The target was a BolA family transcriptional regulator from Pseudomonadota.

Target sequence: MKAVDIEARISAGLEGAQVSVETDDEHHYFVTVIWTGFEGMAPLARQRAVYATLGDAFATGAVHALALKTWTPDQAK

Starting antibody Fv, numbered sequentially along each chain: VH: QVQLQQSGAELVKPGASVKLSCKASGYDFPLTGVQWVKQRPGQGLEWIGEIYPGVRLTNYNQKFKGKATLTVDTSSSTAYMQLSSLTSEDSAVYYCANFEGDSEYWGQGTTLTVSS VL: DVVMTQTPLSLPVSLGDQASISCRSSQSLEFFEFNNYLHWYLQKPGQSPKLLIYKYPEDESGVPDRFSGSGSGTDFTLKISRVEAEDLGVYFCSQFGMGKDTFGGGTKLEIK

Structure prediction before any mutation:
């Protein structure tokens, strides 16, 4: 799965999020999501929300592994 | 304090549908997820899926796609799970939960019995 | 899917005994710093599951000192140094990875 496709899915699910995706094999991804919607959410809840935008991609094997950073805009500075 | 109150036990016939409810109180319902878990006797726990009301995002275990449909009513802070085309394999206790890491809440469970 | 396998299925004990419960995952749960979540739950008779240990191995706060988790990769252990009556019930391990929660089959901690 291409990095732009991952970005598009996360952005579609988390409206207004800033998404950065890096990969060198299109199976393992480093993802940073900056989103005001994370305010008041615990770290696991943030990760669950991002993974939910990609739910079927894991089942099909299009995404093998994904490492996340989930920040509010204040945390990203 | 967060509380999840589930609807009462159901006895239904094969082929029917049922809609289970999970009413939340004590937290900001739009931003947190509601997870659903199935427990059959001697079978352990199976995760069915989750719904995030604020962003209308739903994520299903592939095994339950077509079986379970998750919805919410934000005005009543109530999550719902509809189970369709019921068989004896659907007889179980169903939990709703909020998996927020170090603060985690479970409903009391709803027993569903599918019997002819 | 990540399959979680627990042993033993039943663990009879006397009060005050040590107890050890094993959980093995079909894939390594070690990822980079952000997403390796293993949990332990206790379900007492007639009750819903209750979280004991969140995000193992990093967070054991709010749990009595007699509970300890250990392990990494695919092999994890929950130890109880001195079993009390309130500790009896079914223990489950779980993980959230690849967008899906999966649970172990459970270990019943019960009196001999």
């Amino acid at each position: 799965m291409k990095a732009v496709d991952i970005e598009a899915r996360i952005s579609a699910g988390l409206e207004g999020a800033q998404v950065s995706v890096e990969t060198d094999d299109e199976h393992h991804y480093f993802v940073t999501v900056i989103w005001t919607g994370f305010e008041g959410m615990a770290p696991l809840a943030r990760q669950r929300a991002v993974y939910a935008t990609l739910g079927d991609a894991f089942a099909t094997g299009a995404v093998h592994a994904l490492a996340l950073k989930t920040w509010t805009p204040d945390q990203a500075k | 304090q967060v509380q999840l109150q589930q609807s009462g036990a159901e006895l239904v016939k094969p082929g029917a549908s049922v809609k289970l409810s999970c009413k939340a109180s004590g937290y900001d319902f739009p931003l947190t997820g509601v997870q659903w878990v199935k427990q059959r006797p001697g079978q352990g726990l199976e995760w069915i899926g989750e719904i995030y009301p604020g962003v209308r995002l739903t994520n299903y275990n592939q095994k339950f796609k077509g079986k379970a449909t998750l919805t919410v009513d934000t005005s009543s802070s109530t999550a719902y799970m509809q189970l369709s085309s019921l068989t004896s394999e659907d007889s179980a206790v169903y939990y709703c939960a909020n998996f927020e890491g170090d603060s985690e809440y479970w409903g009391q469970g709803t027993t569903l019995t599918v019997s002819s | 899917d990540v399959v979680m396998t627990q042993t033993p299925l039943s663990l009879p004990v006397s009060l005050g005994d040590q107890a050890s419960i094993s959980c093995r995952s079909s894939q390594s749960l070690e990822f980079f710093e952000f997403n390796n979540y293993l949990h332990w739950y206790l379900q007492k008779p007639g009750q819903s599951p209750k979280l004991l240990i969140y995000k193992y191995p990093e967070d054991e706060s709010g749990v009595p000192d007699r509970f300890s988790g250990s392990g990494s990769g695919t092999d994890f252990t929950l130890k109880i140094s001195r079993v009390e009556a309130e500790d009896l019930g079914v223990y489950f391990c779980s993980q959230f990875g690849m967008g899906k929660d999966t649970f172990g089959g459970g270990t019943k901690l019960e009196i001999k």

All structures and binding outcomes here were computed, not measured.

## Round 1: heavy F99I

The interface after heavy F99I, in CDR-H3, was predicted to be about as stable as before. Phe99 had packed against Arg48 on a target helix, and isoleucine did the same. In this setting, the contact apparently did not require an aromatic ring. The starting design remained the current lead.

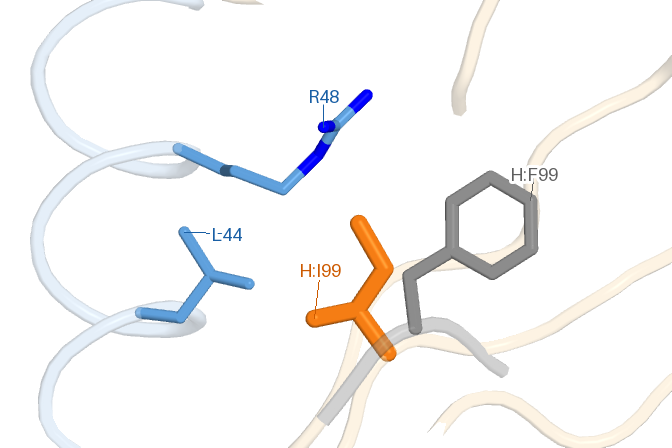
Heavy F99I beside target Leu44 and Arg48, with the old side chain gray, the new one orange and target residues blue. Dashes in these pictures mark polar contacts in a single prediction; some don't hold up in repeat predictions, and the text doesn't count them.

## Round 2: light G99E

Light G99E, in CDR-L3, probably impaired binding severely, and was dropped. Gly99 had grazed target Tyr51 and Phe58, whereas the variant could not be placed reliably on the target. A charged side chain may have fitted poorly beside those rings, or the loop may have needed glycine's flexibility.

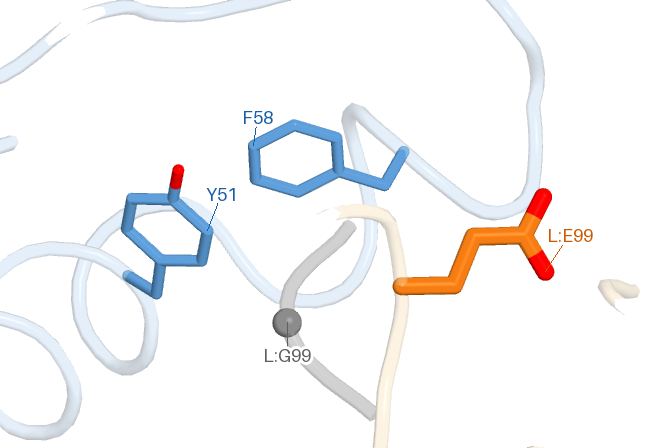
Light G99E near target Tyr51 and Phe58, with the variant laid onto the earlier pose.

## Round 3: light F34G, M98G and D101W

For light F34G, M98G and D101W together, the predicted verdict was a much poorer binder. In CDR-L1, Phe34 had rested on target Lys69. In CDR-L3, Met98 had packed against target Phe58 and His64, and Asp101 had formed a salt bridge with target Arg48. The substitutions removed packing surface and a complementary charge at once, and no dependable binding arrangement emerged. The loss could not be assigned to any one of them, and none was kept.

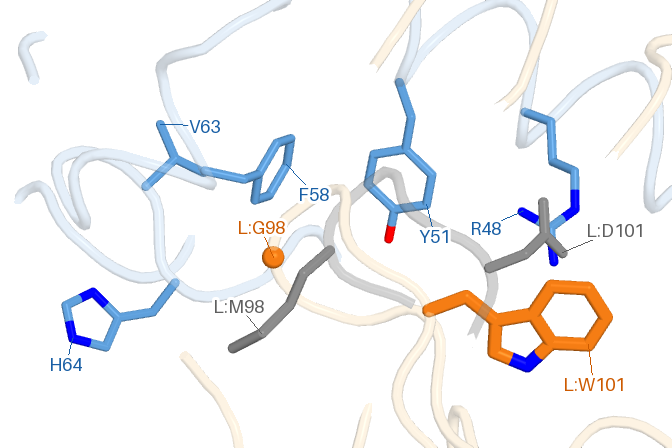
Light M98G and D101W with target Arg48, Tyr51, Phe58 and His64.

## Round 4: heavy Y52W and F99L, light F32W

Carrying heavy Y52W, heavy F99L and light F32W, the modelled complex appeared far more stable and became the current lead. In CDR-H2, heavy Trp52 kept the tyrosine's contacts with target Arg48, Ala49 and Ala52 and also reached Ala45. Alanines leave a low, nonpolar surface on a helix, which a broad indole can cover well. Heavy Leu99 still packed on target Arg48 and added a backbone hydrogen bond to it, while light Trp32, in CDR-L1, took over the contact with target Phe30.

Elsewhere, heavy Asn59 gained a hydrogen bond to the backbone of target Ala52. Heavy Glu50 lost its salt bridge to target Arg48, and light Tyr54 its packing on target Leu44. Better coverage of the helix plausibly outweighed these losses, though the credit belonged to the three substitutions jointly.

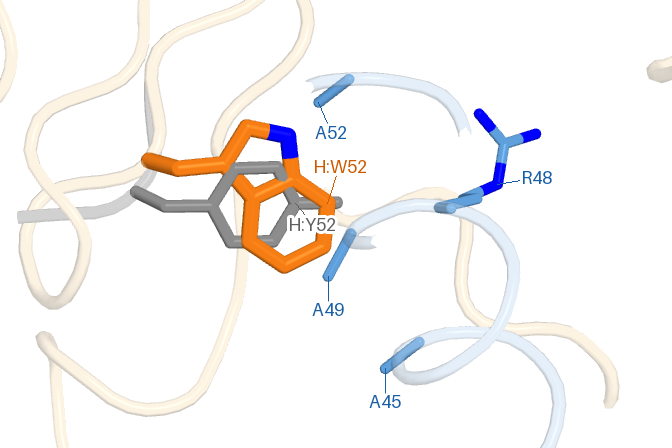
Heavy Y52W with target Ala45, Arg48, Ala49 and Ala52.

## Round 5: heavy G101E

After heavy G101E, in CDR-H3, the interface was plausibly less stable, so the current lead stood. Glycine had brushed target Leu44, and glutamate only brushed target Ala42, finding no charged partner. Heavy Glu100 and light Tyr54 gained packing on target Leu44, but heavy Trp52 lost target Ala52, suggesting an unfavorable shift along the helix.

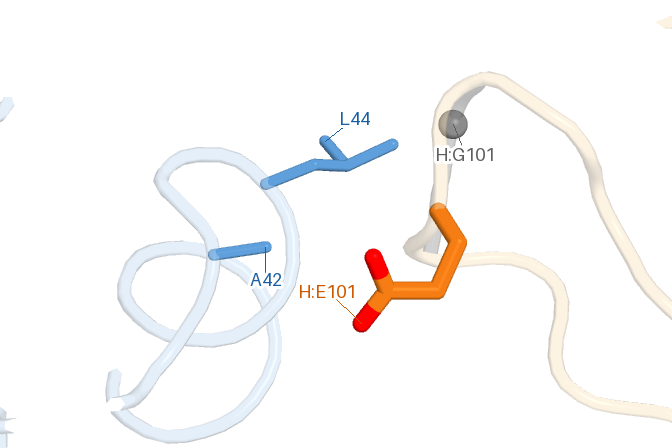
Heavy G101E near target Ala42 and Leu44.

## Round 6: heavy L99D, light W32Y and F34L

Heavy L99D with light W32Y and F34L probably weakened binding, and the set was discarded. Heavy Asp99 traded leucine's packing and backbone hydrogen bond with target Arg48 for a salt bridge, and touched target Leu44 and Ala45. Heavy Glu104 also paired with that arginine, while heavy Glu100 lost target Ala45. Light Tyr32 stayed on target Phe30, and light Leu34 grazed target Leu68, where phenylalanine had made no steady contact in the current lead. The new salt bridges may not have repaid the cost of burying charge, although the light substitutions could also have contributed.

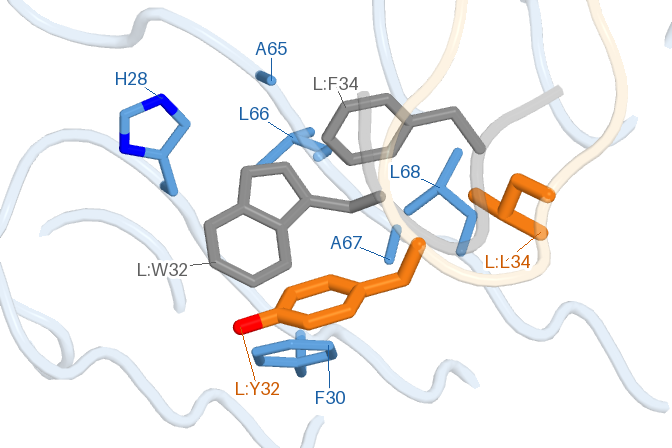
Light W32Y and F34L with target His28, Phe30 and Ala65 through Leu68.

## Round 7: light D101F

Light D101F was predicted to give a much poorer binder and was not retained. Phenylalanine packed on target Arg48 but could not replace the aspartate's salt bridge. Heavy Glu100 gained a backbone hydrogen bond with target Ala45 and packing on Arg48, while heavy Trp52 lost target Ala52. This single substitution suggested that the arginine needed a countercharge at this particular position, consistent with round 3.

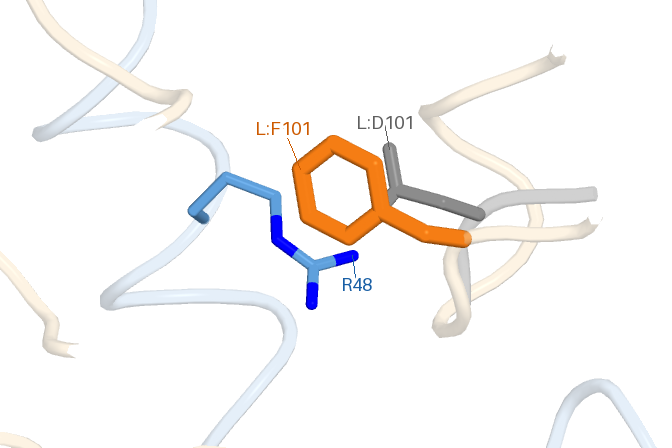
Light D101F beside target Arg48.

## Round 8: heavy L57D and G101S, light F34L

With heavy L57D, heavy G101S and light F34L, the modelled complex appeared far less stable than the current lead, which was kept. The variant had no trustworthy placement on the target. Heavy Leu57, in CDR-H2, had packed on target Ala52 and Thr53, whereas heavy Gly101 and light Phe34 had made little or no contact. Putting a charge on that largely nonpolar patch was a plausible cause, but it was not tested alone.

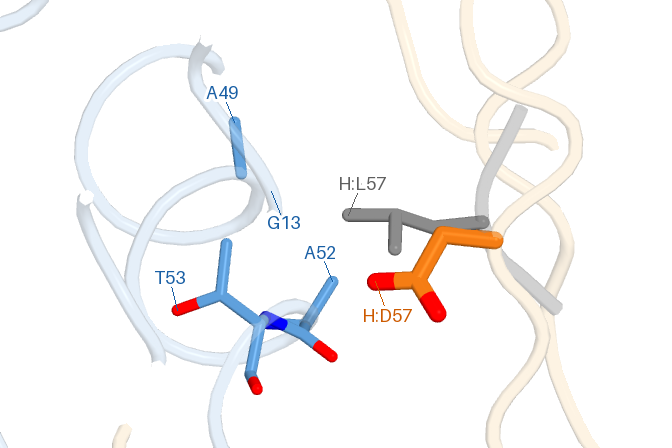
Heavy L57D near target Ala49, Ala52 and Thr53, with the variant laid onto the earlier pose.

## Round 9: heavy E100D

The interface after heavy E100D, in CDR-H3, was plausibly more stable, and this variant became the current lead. Aspartate packed on target Ala45 as glutamate had, keeping the charge on a side chain one methylene shorter. Heavy Leu31, in CDR-H1, gained packing on target Met41, in the loop before the helix. The shorter residue may have let the heavy chain settle closer there.

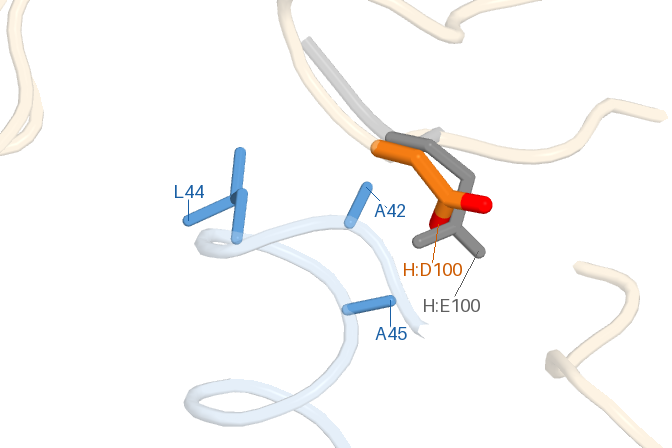
Heavy E100D with target Ala42, Leu44 and Ala45.

## Round 10: light F31W, Y54G and G97D

Light F31W, Y54G and G97D together probably impaired binding and were set aside. In the current lead, Phe31 of CDR-L1 had lain against target strand residues His28, Ala65, Leu66 and Ala67. Framework Tyr54 had packed on target Leu44, and Gly97 of CDR-L3 had made a backbone hydrogen bond to target Tyr51. None of the replacements held a steady contact. Heavy Lys65 also lost its salt bridge to target Asp56, and heavy Leu99 its packing on target Arg48. Regaining the heavy Glu50 salt bridge to that arginine evidently did not compensate.

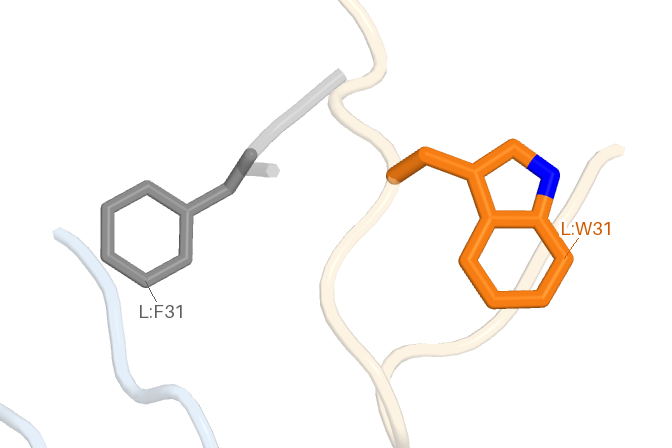
Light F31W, with the old binder laid onto the new pose and no target residue close enough to draw.

## Round 11: heavy L99I

The predicted verdict on heavy L99I was a much weaker binder, leaving the current lead unchanged. Isoleucine lost both the packing and the backbone hydrogen bond with target Arg48, and merely grazed target Leu44. Heavy Gln35 and Glu50 engaged the arginine instead, while heavy Leu31 lost target Met41 and heavy Trp52 and Asn59 lost contacts with target Ala52.

Isoleucine had been tolerated in round 1, but the phenylalanine it replaced there had lacked the backbone bond too. Its branch next to the backbone may have been incompatible with the improved arrangement that leucine supported.

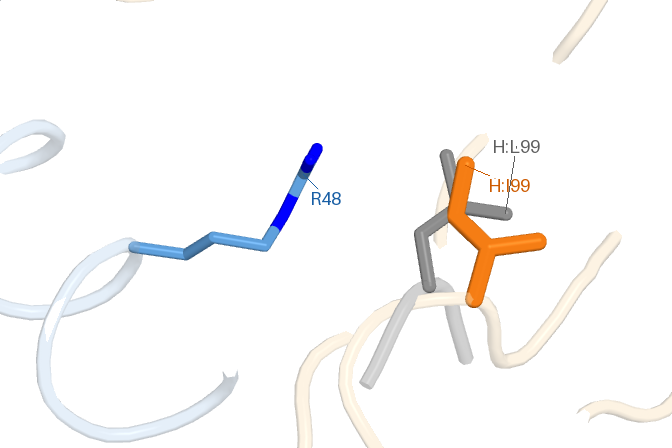
Heavy L99I near target Arg48.

## Round 12: heavy S103V

Carrying heavy S103V, in CDR-H3, the complex appeared far less stable in the prediction, and the substitution was dropped. Serine had only skimmed target Ala42, and valine made no steady contact. The larger losses lay elsewhere: heavy Leu31 left target Gly40 and Met41, and heavy Trp52 left target Ala45. The small polar residue may have helped shape the loop and so position its neighbors.

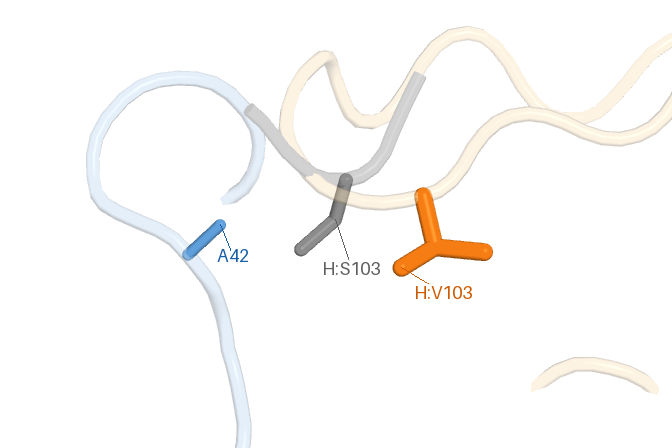
Heavy S103V near target Ala42.

## Round 13: light Y56S, F96P and G99R

After light Y56S, F96P and G99R, the interface was predicted to be much less stable, and none was carried forward. Tyr56, in CDR-L2, had hydrogen-bonded to target Gln47. In CDR-L3, Phe96 had packed on target Arg48 and Tyr51, and Gly99 had lain near target Tyr51 and Phe58. No credible complex was obtained. Proline removed an aromatic contact and constrained the backbone, and arginine added bulk where glutamate had already fared badly, so either could have been responsible.

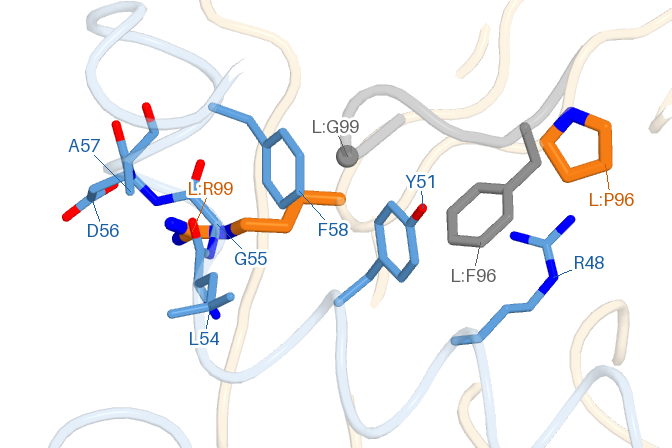
Light G99R and F96P near target Arg48, Tyr51 and Phe58, with the variant laid onto the earlier pose.

## Round 14: light F31Y

Light F31Y probably made little difference to binding, and phenylalanine was retained. Its packing on target His28, Ala65, Leu66 and Ala67 gave way to glancing contacts with His28 and Ala65. Light Tyr37 gained packing on target Gln47, which may have offset the looser fit of the more polar ring.

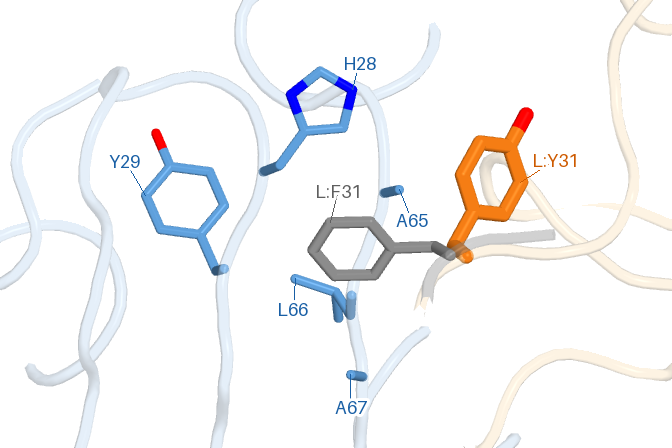
Light F31Y with target His28, Tyr29, Ala65, Leu66 and Ala67.

## Round 15: light N35I

Light N35I, in CDR-L1, yielded a predicted weaker binder and was not kept. Asparagine had lightly touched the target strand at Leu66, Ala67 and Leu68, whereas isoleucine had no steady contact. Light Trp32 gained target His28 and light Met98 gained target Phe58, but heavy Leu31 lost target Met41. An amide may suit exposed strand backbone better than a hydrocarbon does, and this asparagine had hydrogen-bonded to the backbone of target Leu66 in the starting design.

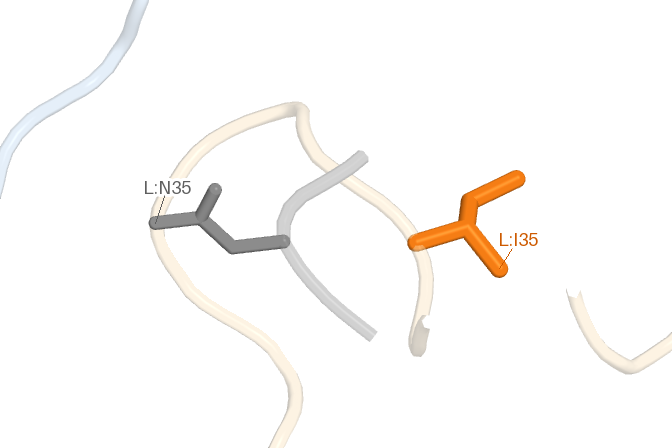
Light N35I, with the old binder laid onto the new pose and no target residue within drawing range.

## Round 16: light Y56V

With light Y56V, the modelled complex appeared about as stable as the current lead, which stayed in place. The hydrogen bond to target Gln47 disappeared, as did the salt bridge between heavy Lys65 and target Asp56. Heavy Val55 gained packing on target Leu14, and light Trp32 on target His28. The two polar contacts thus seemed replaceable, perhaps because water competed for them.

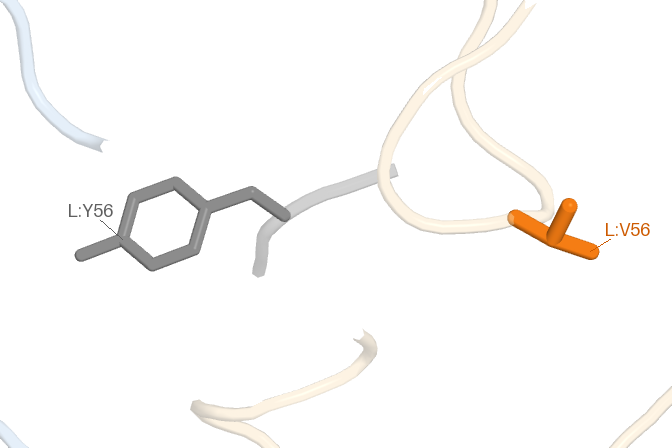
Light Y56V, with the old binder laid onto the new pose and no target residue near enough to show.

## Round 17: heavy Q35W

The interface after heavy Q35W, in CDR-H1, was plausibly far less stable, and the substitution was discarded. Glutamine had only brushed target Arg48, and tryptophan packed against it. However, heavy Leu99 lost its backbone hydrogen bond to the arginine while picking up target Leu44, and heavy Leu31 lost target Gly40 and Met41. The indole probably crowded a site that was already well arranged.

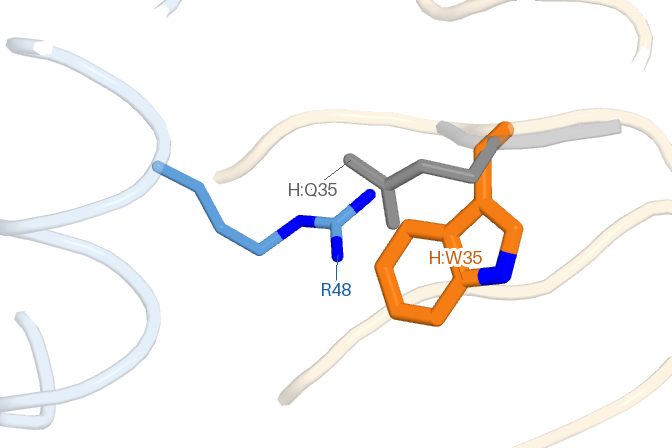
Heavy Q35W beside target Arg48.

## The resulting design

The best design was that of round 9, carrying heavy Y52W, F99L and E100D and light F32W. It was predicted to bind far better than the starting antibody, with a confidently modelled interface.

Its sequence: VH: QVQLQQSGAELVKPGASVKLSCKASGYDFPLTGVQWVKQRPGQGLEWIGEIWPGVRLTNYNQKFKGKATLTVDTSSSTAYMQLSSLTSEDSAVYYCANLDGDSEYWGQGTTLTVSS VL: DVVMTQTPLSLPVSLGDQASISCRSSQSLEFWEFNNYLHWYLQKPGQSPKLLIYKYPEDESGVPDRFSGSGSGTDFTLKISRVEAEDLGVYFCSQFGMGKDTFGGGTKLEIK

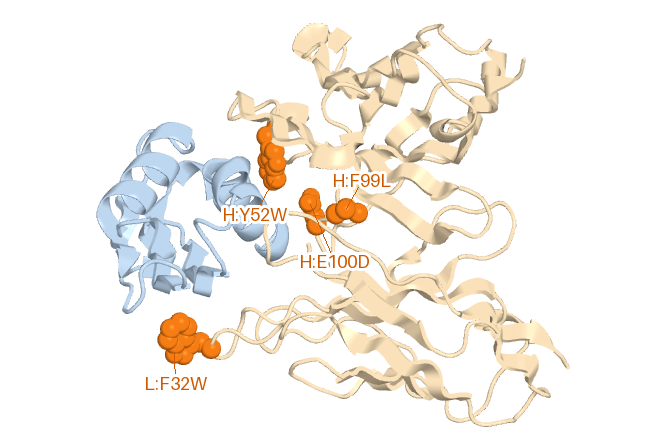
The final complex, with the target pale blue, the binder pale orange and the side chains that differ from the start as orange spheres.

## What the predictions favored

The interface centered on target Arg48 and its helix. The predictions favored aspartate at light 101 to pair with the arginine, and leucine at heavy 99 to pack against it and make a backbone hydrogen bond. In the best design, light Phe96 flanked the arginine, and heavy Trp52 and Leu57 gave the neighboring target alanines nonpolar cover. At heavy 100, the shorter acid was preferred and came with heavy Leu31 packing on target Met41. Aromatic residues at light 31, 32 and 34 covered the target's strands, though light 31 accepted tyrosine and light 56 did not need its ring.

The predictions also favored keeping glycine at light 99 and heavy 101, serine at heavy 103 and asparagine at light 35, slight as their contacts were. Substitutions to avoid were isoleucine in place of heavy Leu99, a bulky ring at heavy 35 and loss of the charge at light 101. Additional salt bridges to target Arg48 appeared only in designs with weaker predicted binding, so keeping the fit around that residue seemed to matter more than adding partners for it.